User: The target is a PIN family toxin component of a Cyclobacteriaceae toxin-antitoxin system.

Target sequence: MKNRAFIDTNIFLDLILDRGDFGSRVQKFLESSANRQVKLFTSVSCIQTIIYVLQKSNISPKVIRETIAKINLLVHLTQTNSEDIERAIQSEFKDLEDAILYQTAISNQCAYFITRNIKDFPKNFDKISVLLPEKF

Starting antibody Fv: VH: QVQLVQSGAEVKKPGASVKVSCKASGYTFTDYAMNWVRQAPRQGLEWMGMINLNSGNARYAQKFKDRVTMTRDTSTSTVYMELSSLRSEDTAVYYCARSPMLLFYEALEYWGQGTLVTVSS VL: DIVMTQTPLSLSVTPGQPASISCRSSESLLTSRGASLLYWYLHKPGQPPQLLIYLVSYRASGVPDRFSGSGSGTDFTLKISRVEAEDVGVYYCMQALYSRKTFGGGTKVEIK

Predicted complex (target, then binder):
Amino acid sequence: MKNRAFIDTNIFLDLILDRGDFGSRVQKFLESSANRQVKLFTSVSCIQTIIYVLQKSNISPKVIRETIAKINLLVHLTQTNSEDIERAIQSEFKDLEDAILYQTAISNQCAYFITRNIKDFPKNFDKISVLLPEKF
Amino acid sequence: QVQLVQSGAEVKKPGASVKVSCKASGYTFTDYAMNWVRQAPRQGLEWMGMINLNSGNARYAQKFKDRVTMTRDTSTSTVYMELSSLRSEDTAVYYCARSPMLLFYEALEYWGQGTLVTVSS
Amino acid sequence: DIVMTQTPLSLSVTPGQPASISCRSSESLLTSRGASLLYWYLHKPGQPPQLLIYLVSYRASGVPDRFSGSGSGTDFTLKISRVEAEDVGVYYCMQALYSRKTFGGGTKVEIK
């Protein structure tokens, strides 16, 4: 495992939409990761989901393009391969989308997986630490 | 074209409050955030805070958090900044400035014309 | 908070000559991808501030190519290759790392 954190889709949406205090929690995580020199990762599929959610929120195409460009400057993007899918299918996850993201993070040697939905993840922490942004 | 038009100059006594408005036009108001920046006489620029115009959530610089309130009215595309318990050192030109909605790497691309607030006894 | 320090505080330049302004941050402004969240503004007399440079080196719309920015991490420079009369004003660097914006103290540029 390397000093890398995989960031779930909802974490970016918390930052963009800034509902309640979730945006502040993500901002604190980003500051802490910079201080600790953690490389930040997400997947291309997370980007596609962000685009879909922003469109459903009636955010204009121009602003969506600008938003995605900014995310691309903040984090490294990675793809999911067929081995990640295969491991996800064989996993104990109830949510297959979460399983795919988890396996993608492991394939990219992430030490941390940052999400709001900790309860949906198995208790297999020997490989990766699944954390809320405010617990990082 | 993007325009930010601010309310006119104000003269206030210490202890009063001031509410400065910033009317936006030329873009989709709720796609962005609005920042407030002030400049006291012979001083540099000082960021006061911002409001996400989609959510209505505001964030304030620590120095101002107990005295400033930022709100918006989406029906009139107008942002408000209210500063209470005014002191003479609050005499400054107050600017609104638009930025992207994201909480990181936010350029202040378009600025209002500024509003002079003078606090004197 | 991230402290932004500009040098020099003022600069007198003969028209047509170059000018250089330094900006230093107390903390790195790098993202994970190596972008630096550093911006330059010009505040001309009688006008609101205007964005000159975003993300270290990209000129804002309408900004002449005699303005250029460089640097990374903590040390940044704004250069004006040939100073003109309309360039007079106070130049500010600004960091926007994670939304909490901090301006430098300003550099006044004037014509000798």

Advisor: All structures and outcomes here are computed predictions, untested by experiment.

User: With each chain numbered sequentially, H: and L: marking the heavy and light chains, and target residues unprefixed, what do H:N57->K and H:L102->P do?

Advisor: H:N57 hydrogen-bonds to the D18 and G20 backbones, while H:L102 rests against I16, T67 and K70. Predicted affinity is essentially unchanged, so the starting design remains the incumbent. Lysine keeps the G20 bond, and proline only grazes L15 and I16. New contacts, including a bond from H:S55 to D18, may compensate.

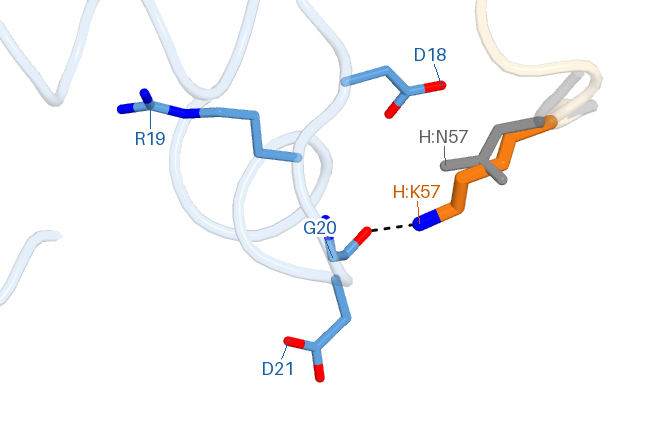
H:N57->K is shown near D18 and G20, with the old side chain gray, the new one orange and target residues blue. Throughout, dashed lines are the polar contacts of just the one model drawn; the text counts only contacts that most of the models share.

User: What about H:Y105->L?

Advisor: The tyrosine lies against K70 and L73. Computed binding holds level, and the incumbent stays. Leucine touches K70 and L74, suggesting that another hydrophobic side chain can serve here.

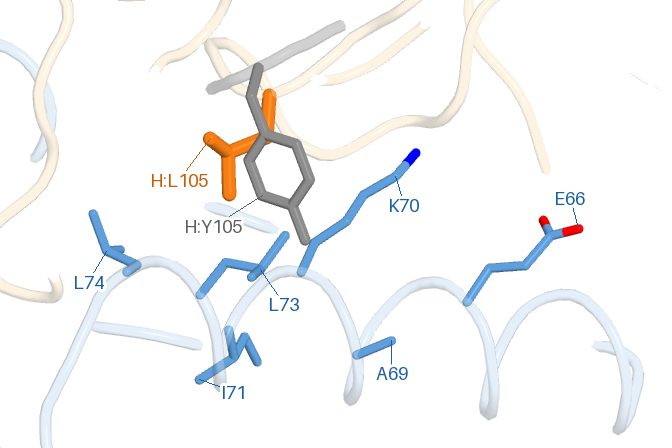
H:Y105->L is shown with K70, L73 and L74.

User: How does the candidate with H:M101->T and L:Y58->N fare?

Advisor: H:M101 touches I59, whereas L:Y58 has no consistent target contact. The pair brings a predicted gain and becomes the incumbent. Threonine only brushes L15 and I16, L:N58 makes no lasting contact, and H:Y105 now reaches L74. These contacts do not clearly explain the gain.

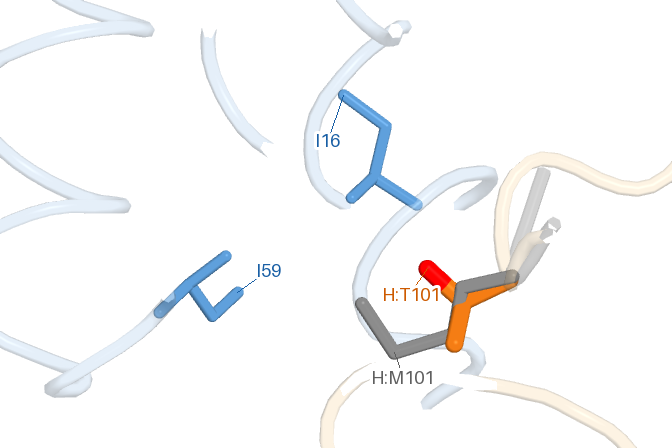
H:M101->T appears beside I16 and I59.

User: And H:Y32->M?

Advisor: This tyrosine in the first heavy-chain loop leans on V63. Predicted affinity increases, and the substitution is kept. Methionine still meets V63, now joined by H:T101, while H:N52 and H:S55 gain bonds to the I16 and D18 backbones. H:R98 also no longer sits near the like-charged K62. The flexible side chain may let the surrounding loops settle better.

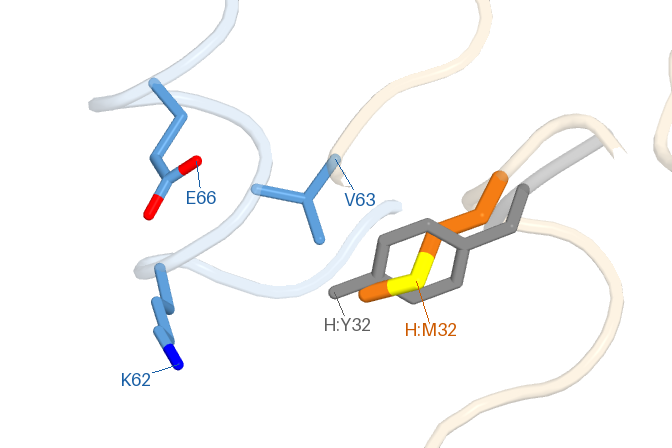
H:Y32->M is drawn with K62, V63 and E66.

User: What happens with H:D31->Q and L:S32->R?

Advisor: H:D31 hydrogen-bonds to S60 and touches I59 and V63, while L:S32 bonds to the L40 backbone and to H76. Computed binding goes down sharply, so the incumbent stands. Glutamine preserves the aspartate's contacts. Arginine trades the L40 bond for bonds to S33 and the V38 backbone, and neighboring L:R33 loses its bond to the N72 side chain. Arginine's bulk may disturb this loop, though either substitution could be responsible.

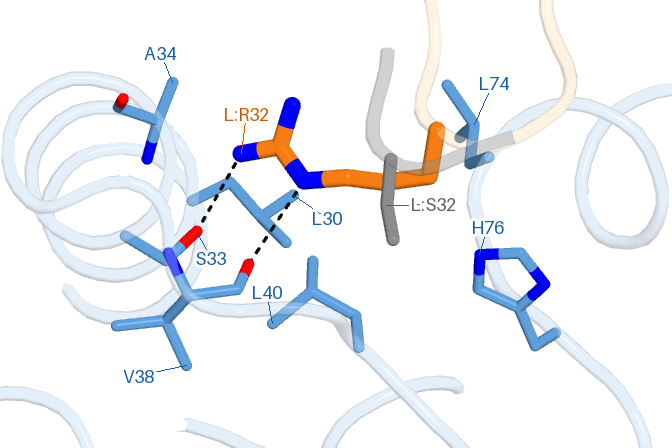
L:S32->R is shown among S33, V38, L40 and H76.

User: What does H:E106->L do?

Advisor: The glutamate, in the third heavy-chain loop, forms a salt bridge with K70. Replacing it causes a large predicted loss, and the candidate is dropped. Leucine still touches K70 but cannot pair with its positive charge, which is the likely cost. H:T101 also loses contact with V63 and E66.

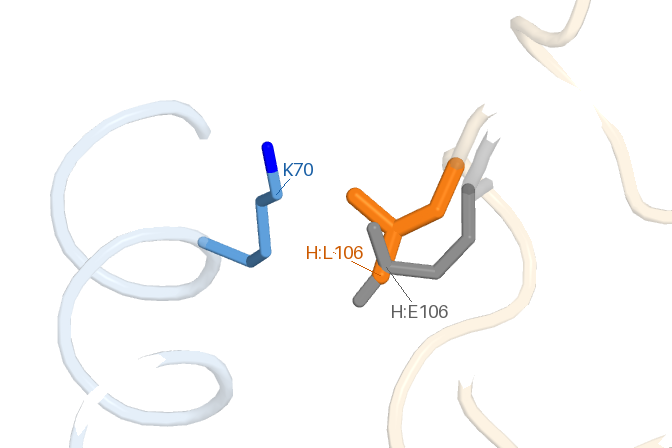
H:E106->L appears next to K70.

User: How about H:Y105->F?

Advisor: In the incumbent, this tyrosine contacts K70 and L74 and hydrogen-bonds to the K70 backbone. The modelled interaction is about as strong as before, so tyrosine stays. Phenylalanine lacks that bond but meets L15, K70 and L74. As with leucine, nonpolar contact seems to matter more than the hydroxyl.

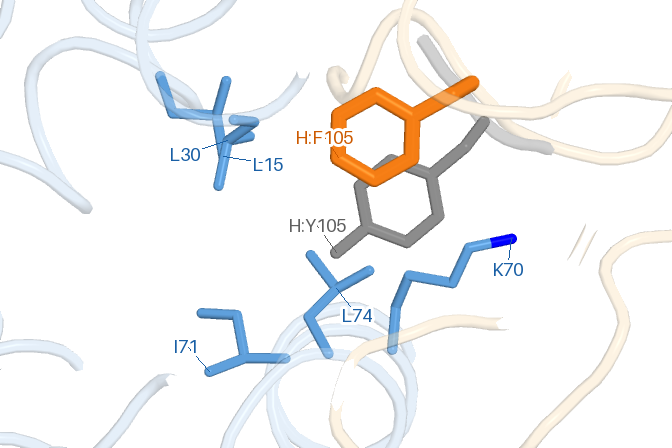
H:Y105->F is drawn with L15, K70 and L74.

User: What comes of H:L102->F with L:S32->G?

Advisor: H:L102 now rests on I16, and L:S32 bonds to L40 and H76. This pair is predicted to diminish binding greatly, and neither substitution is kept. The candidate cannot be placed reliably on the target, so its contacts are unknown. Phenylalanine might crowd the site, or glycine might loosen the light-chain loop by removing serine's hydroxyl and adding flexibility.

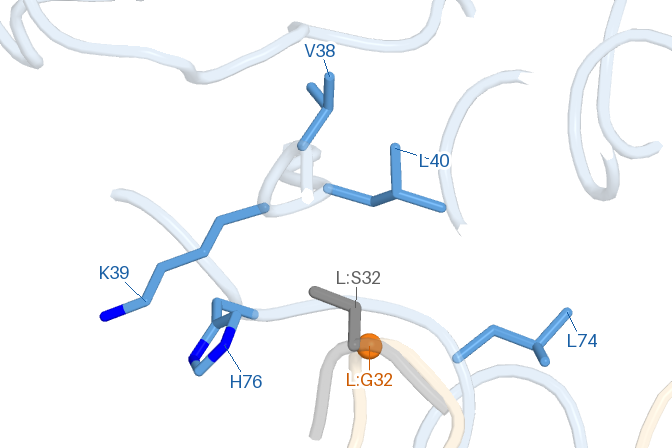
L:S32->G is shown near L40 and H76, with the variant overlaid on the earlier design's pose.

User: And H:D31->Y together with L:T31->L?

Advisor: H:D31 bonds to both the side chain and backbone of S60, while L:T31 bonds to the L73 backbone and touches L74. The modelled interaction gets much weaker, leaving the incumbent in place. Tyrosine retains only the I59 contact and leucine only L74. Losing hydrogen bonds at both sites probably hurts, but their shares cannot be separated.

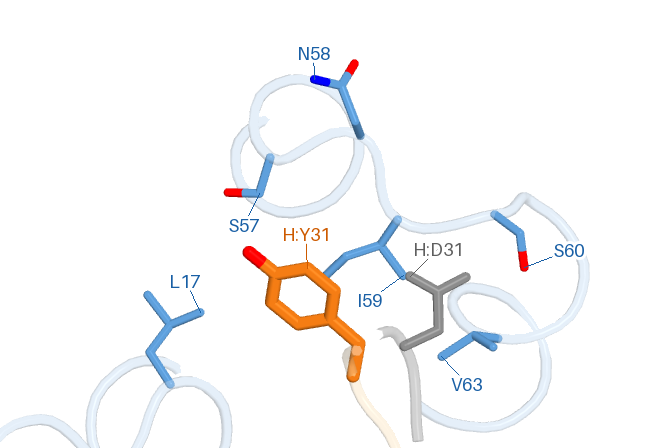
H:D31->Y appears with I59, S60 and V63.

User: How do H:S55->L and L:A35->Y compare with the incumbent?

Advisor: H:S55 bonds to the D18 backbone, and L:A35 sits against L73. Predicted affinity decreases steeply, so both are discarded. Leucine exchanges the bond for contact with L17, and tyrosine still meets only L73. H:D31 and H:N52 lose bonds to the target backbone, suggesting that the added bulk shifts the binder.

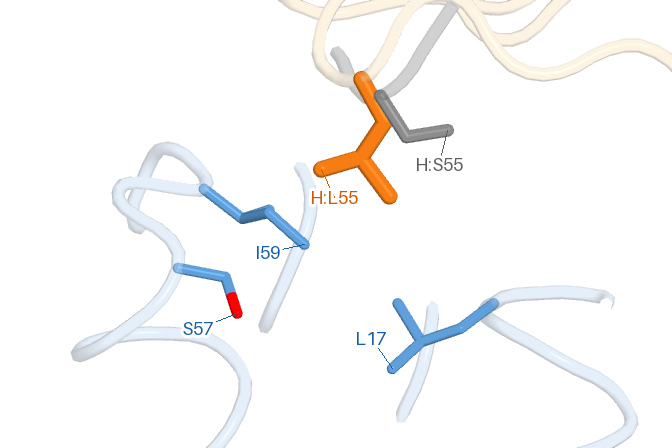
H:S55->L is shown near L17, S57 and I59, with the old binder overlaid on the new pose.

User: What about the candidate carrying H:N54->Y and L:R100->P?

Advisor: H:N54, in the second heavy-chain loop, only skims L17 and R19, and L:R100 has no persistent contact. Computed binding goes up, making this the incumbent. Tyrosine lies against L17, S57 and I59 and hydrogen-bonds to S57, plausibly suiting a nonpolar patch with a polar edge. Proline makes no stable contact but could contribute through loop shape, so neither earns sole credit.

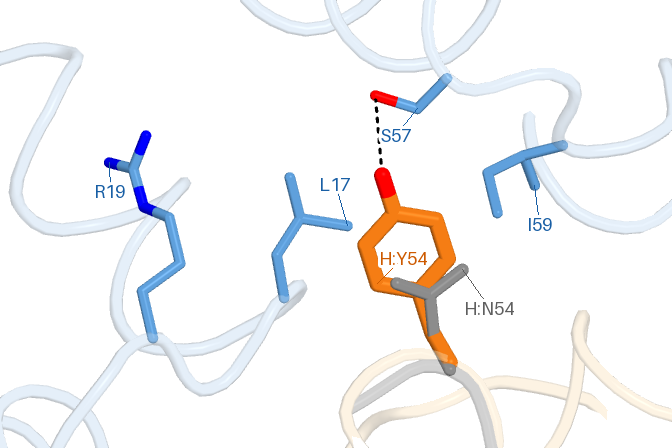
H:N54->Y is drawn with L17, R19, S57 and I59.

User: What follows from H:F104->S and L:S99->R?

Advisor: H:F104 leans on Q27, and the L:S99 backbone bonds to E31. There is no clear predicted gain or loss, and the incumbent remains. The new serine hydrogen-bonds to Q27, while arginine touches Q27 and keeps the E31 bond. Polar Q27 apparently accepts either kind of partner.

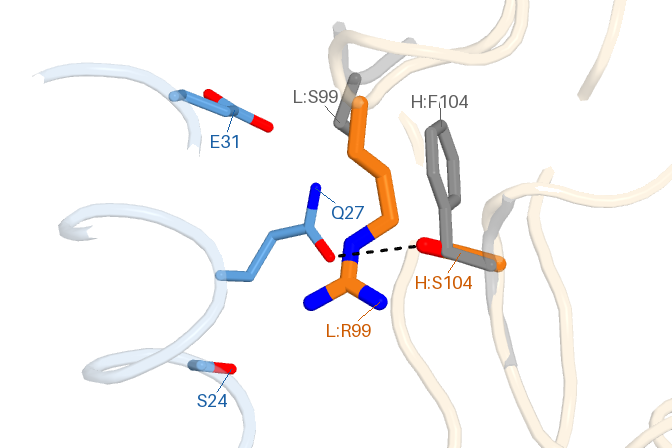
L:S99->R and H:F104->S appear with S24, Q27 and E31.

User: Does H:P100->T change anything?

Advisor: The proline has only glancing contact with V63 and E66. Predicted affinity hardly moves, so proline is retained. Threonine is similarly peripheral, which probably explains the tolerance.

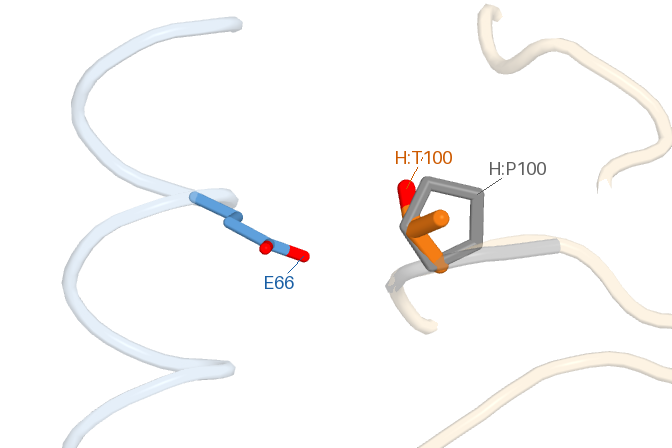
H:P100->T is shown beside E66.

User: And L:S99->G?

Advisor: This serine in the third light-chain loop reaches E31 through its backbone. Computed binding stays about the same, and the incumbent holds. Glycine makes the same bond, as arginine does, so the side chain seems to matter little.

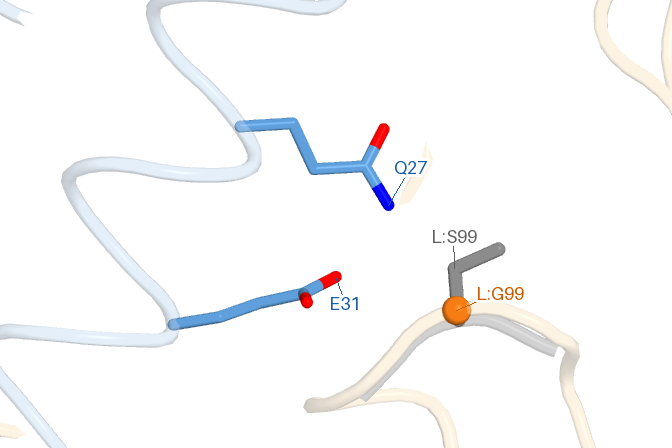
L:S99->G is drawn with Q27 and E31.

User: Which design is best overall?

Advisor: It carries H:Y32->M, H:N54->Y, H:M101->T, L:Y58->N and L:R100->P. Together they give a large predicted gain over the start, with a confidently modelled interface.

Its sequence is: VH: QVQLVQSGAEVKKPGASVKVSCKASGYTFTDMAMNWVRQAPRQGLEWMGMINLYSGNARYAQKFKDRVTMTRDTSTSTVYMELSSLRSEDTAVYYCARSPTLLFYEALEYWGQGTLVTVSS VL: DIVMTQTPLSLSVTPGQPASISCRSSESLLTSRGASLLYWYLHKPGQPPQLLIYLVSNRASGVPDRFSGSGSGTDFTLKISRVEAEDVGVYYCMQALYSPKTFGGGTKVEIK

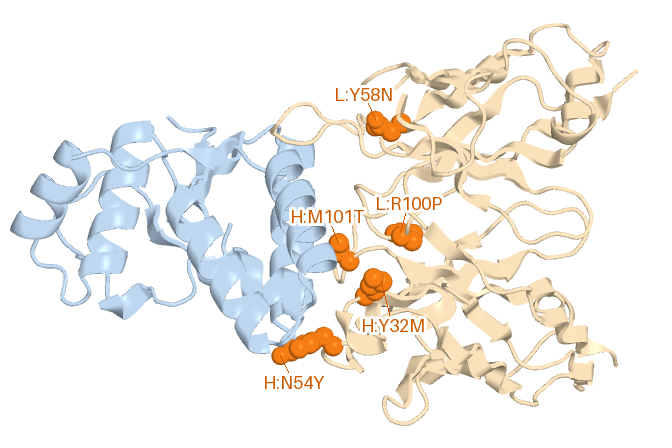
The whole final complex shows the target in pale blue, the binder in pale orange and the side chains that differ from the start as orange spheres.

User: What does this target want from a binder?

Advisor: The predictions favor a negative charge at H:106 to pair with K70, alongside hydrophobic residues at H:103 and H:105 covering L15, I16 and L74. They prefer methionine to tyrosine at H:32, against V63.

Less certainly, because the evidence comes from paired substitutions, they favor tyrosine at H:54, threonine at H:101, and small hydrogen-bonding residues at H:31, L:31 and L:32, facing S60 and the backbones of L73 and L40. H:R59 pairs with D18 and L:R33 bonds to N72, though neither is varied. H:100, H:104 and L:99 tolerate the replacements tried.

The predictions argue against removing the K70 salt bridge or placing bulky side chains at H:31, H:55, L:31, L:32 or L:35. Every candidate that enlarges those small residues, always two at a time, shows a large predicted loss, even when it makes new contacts.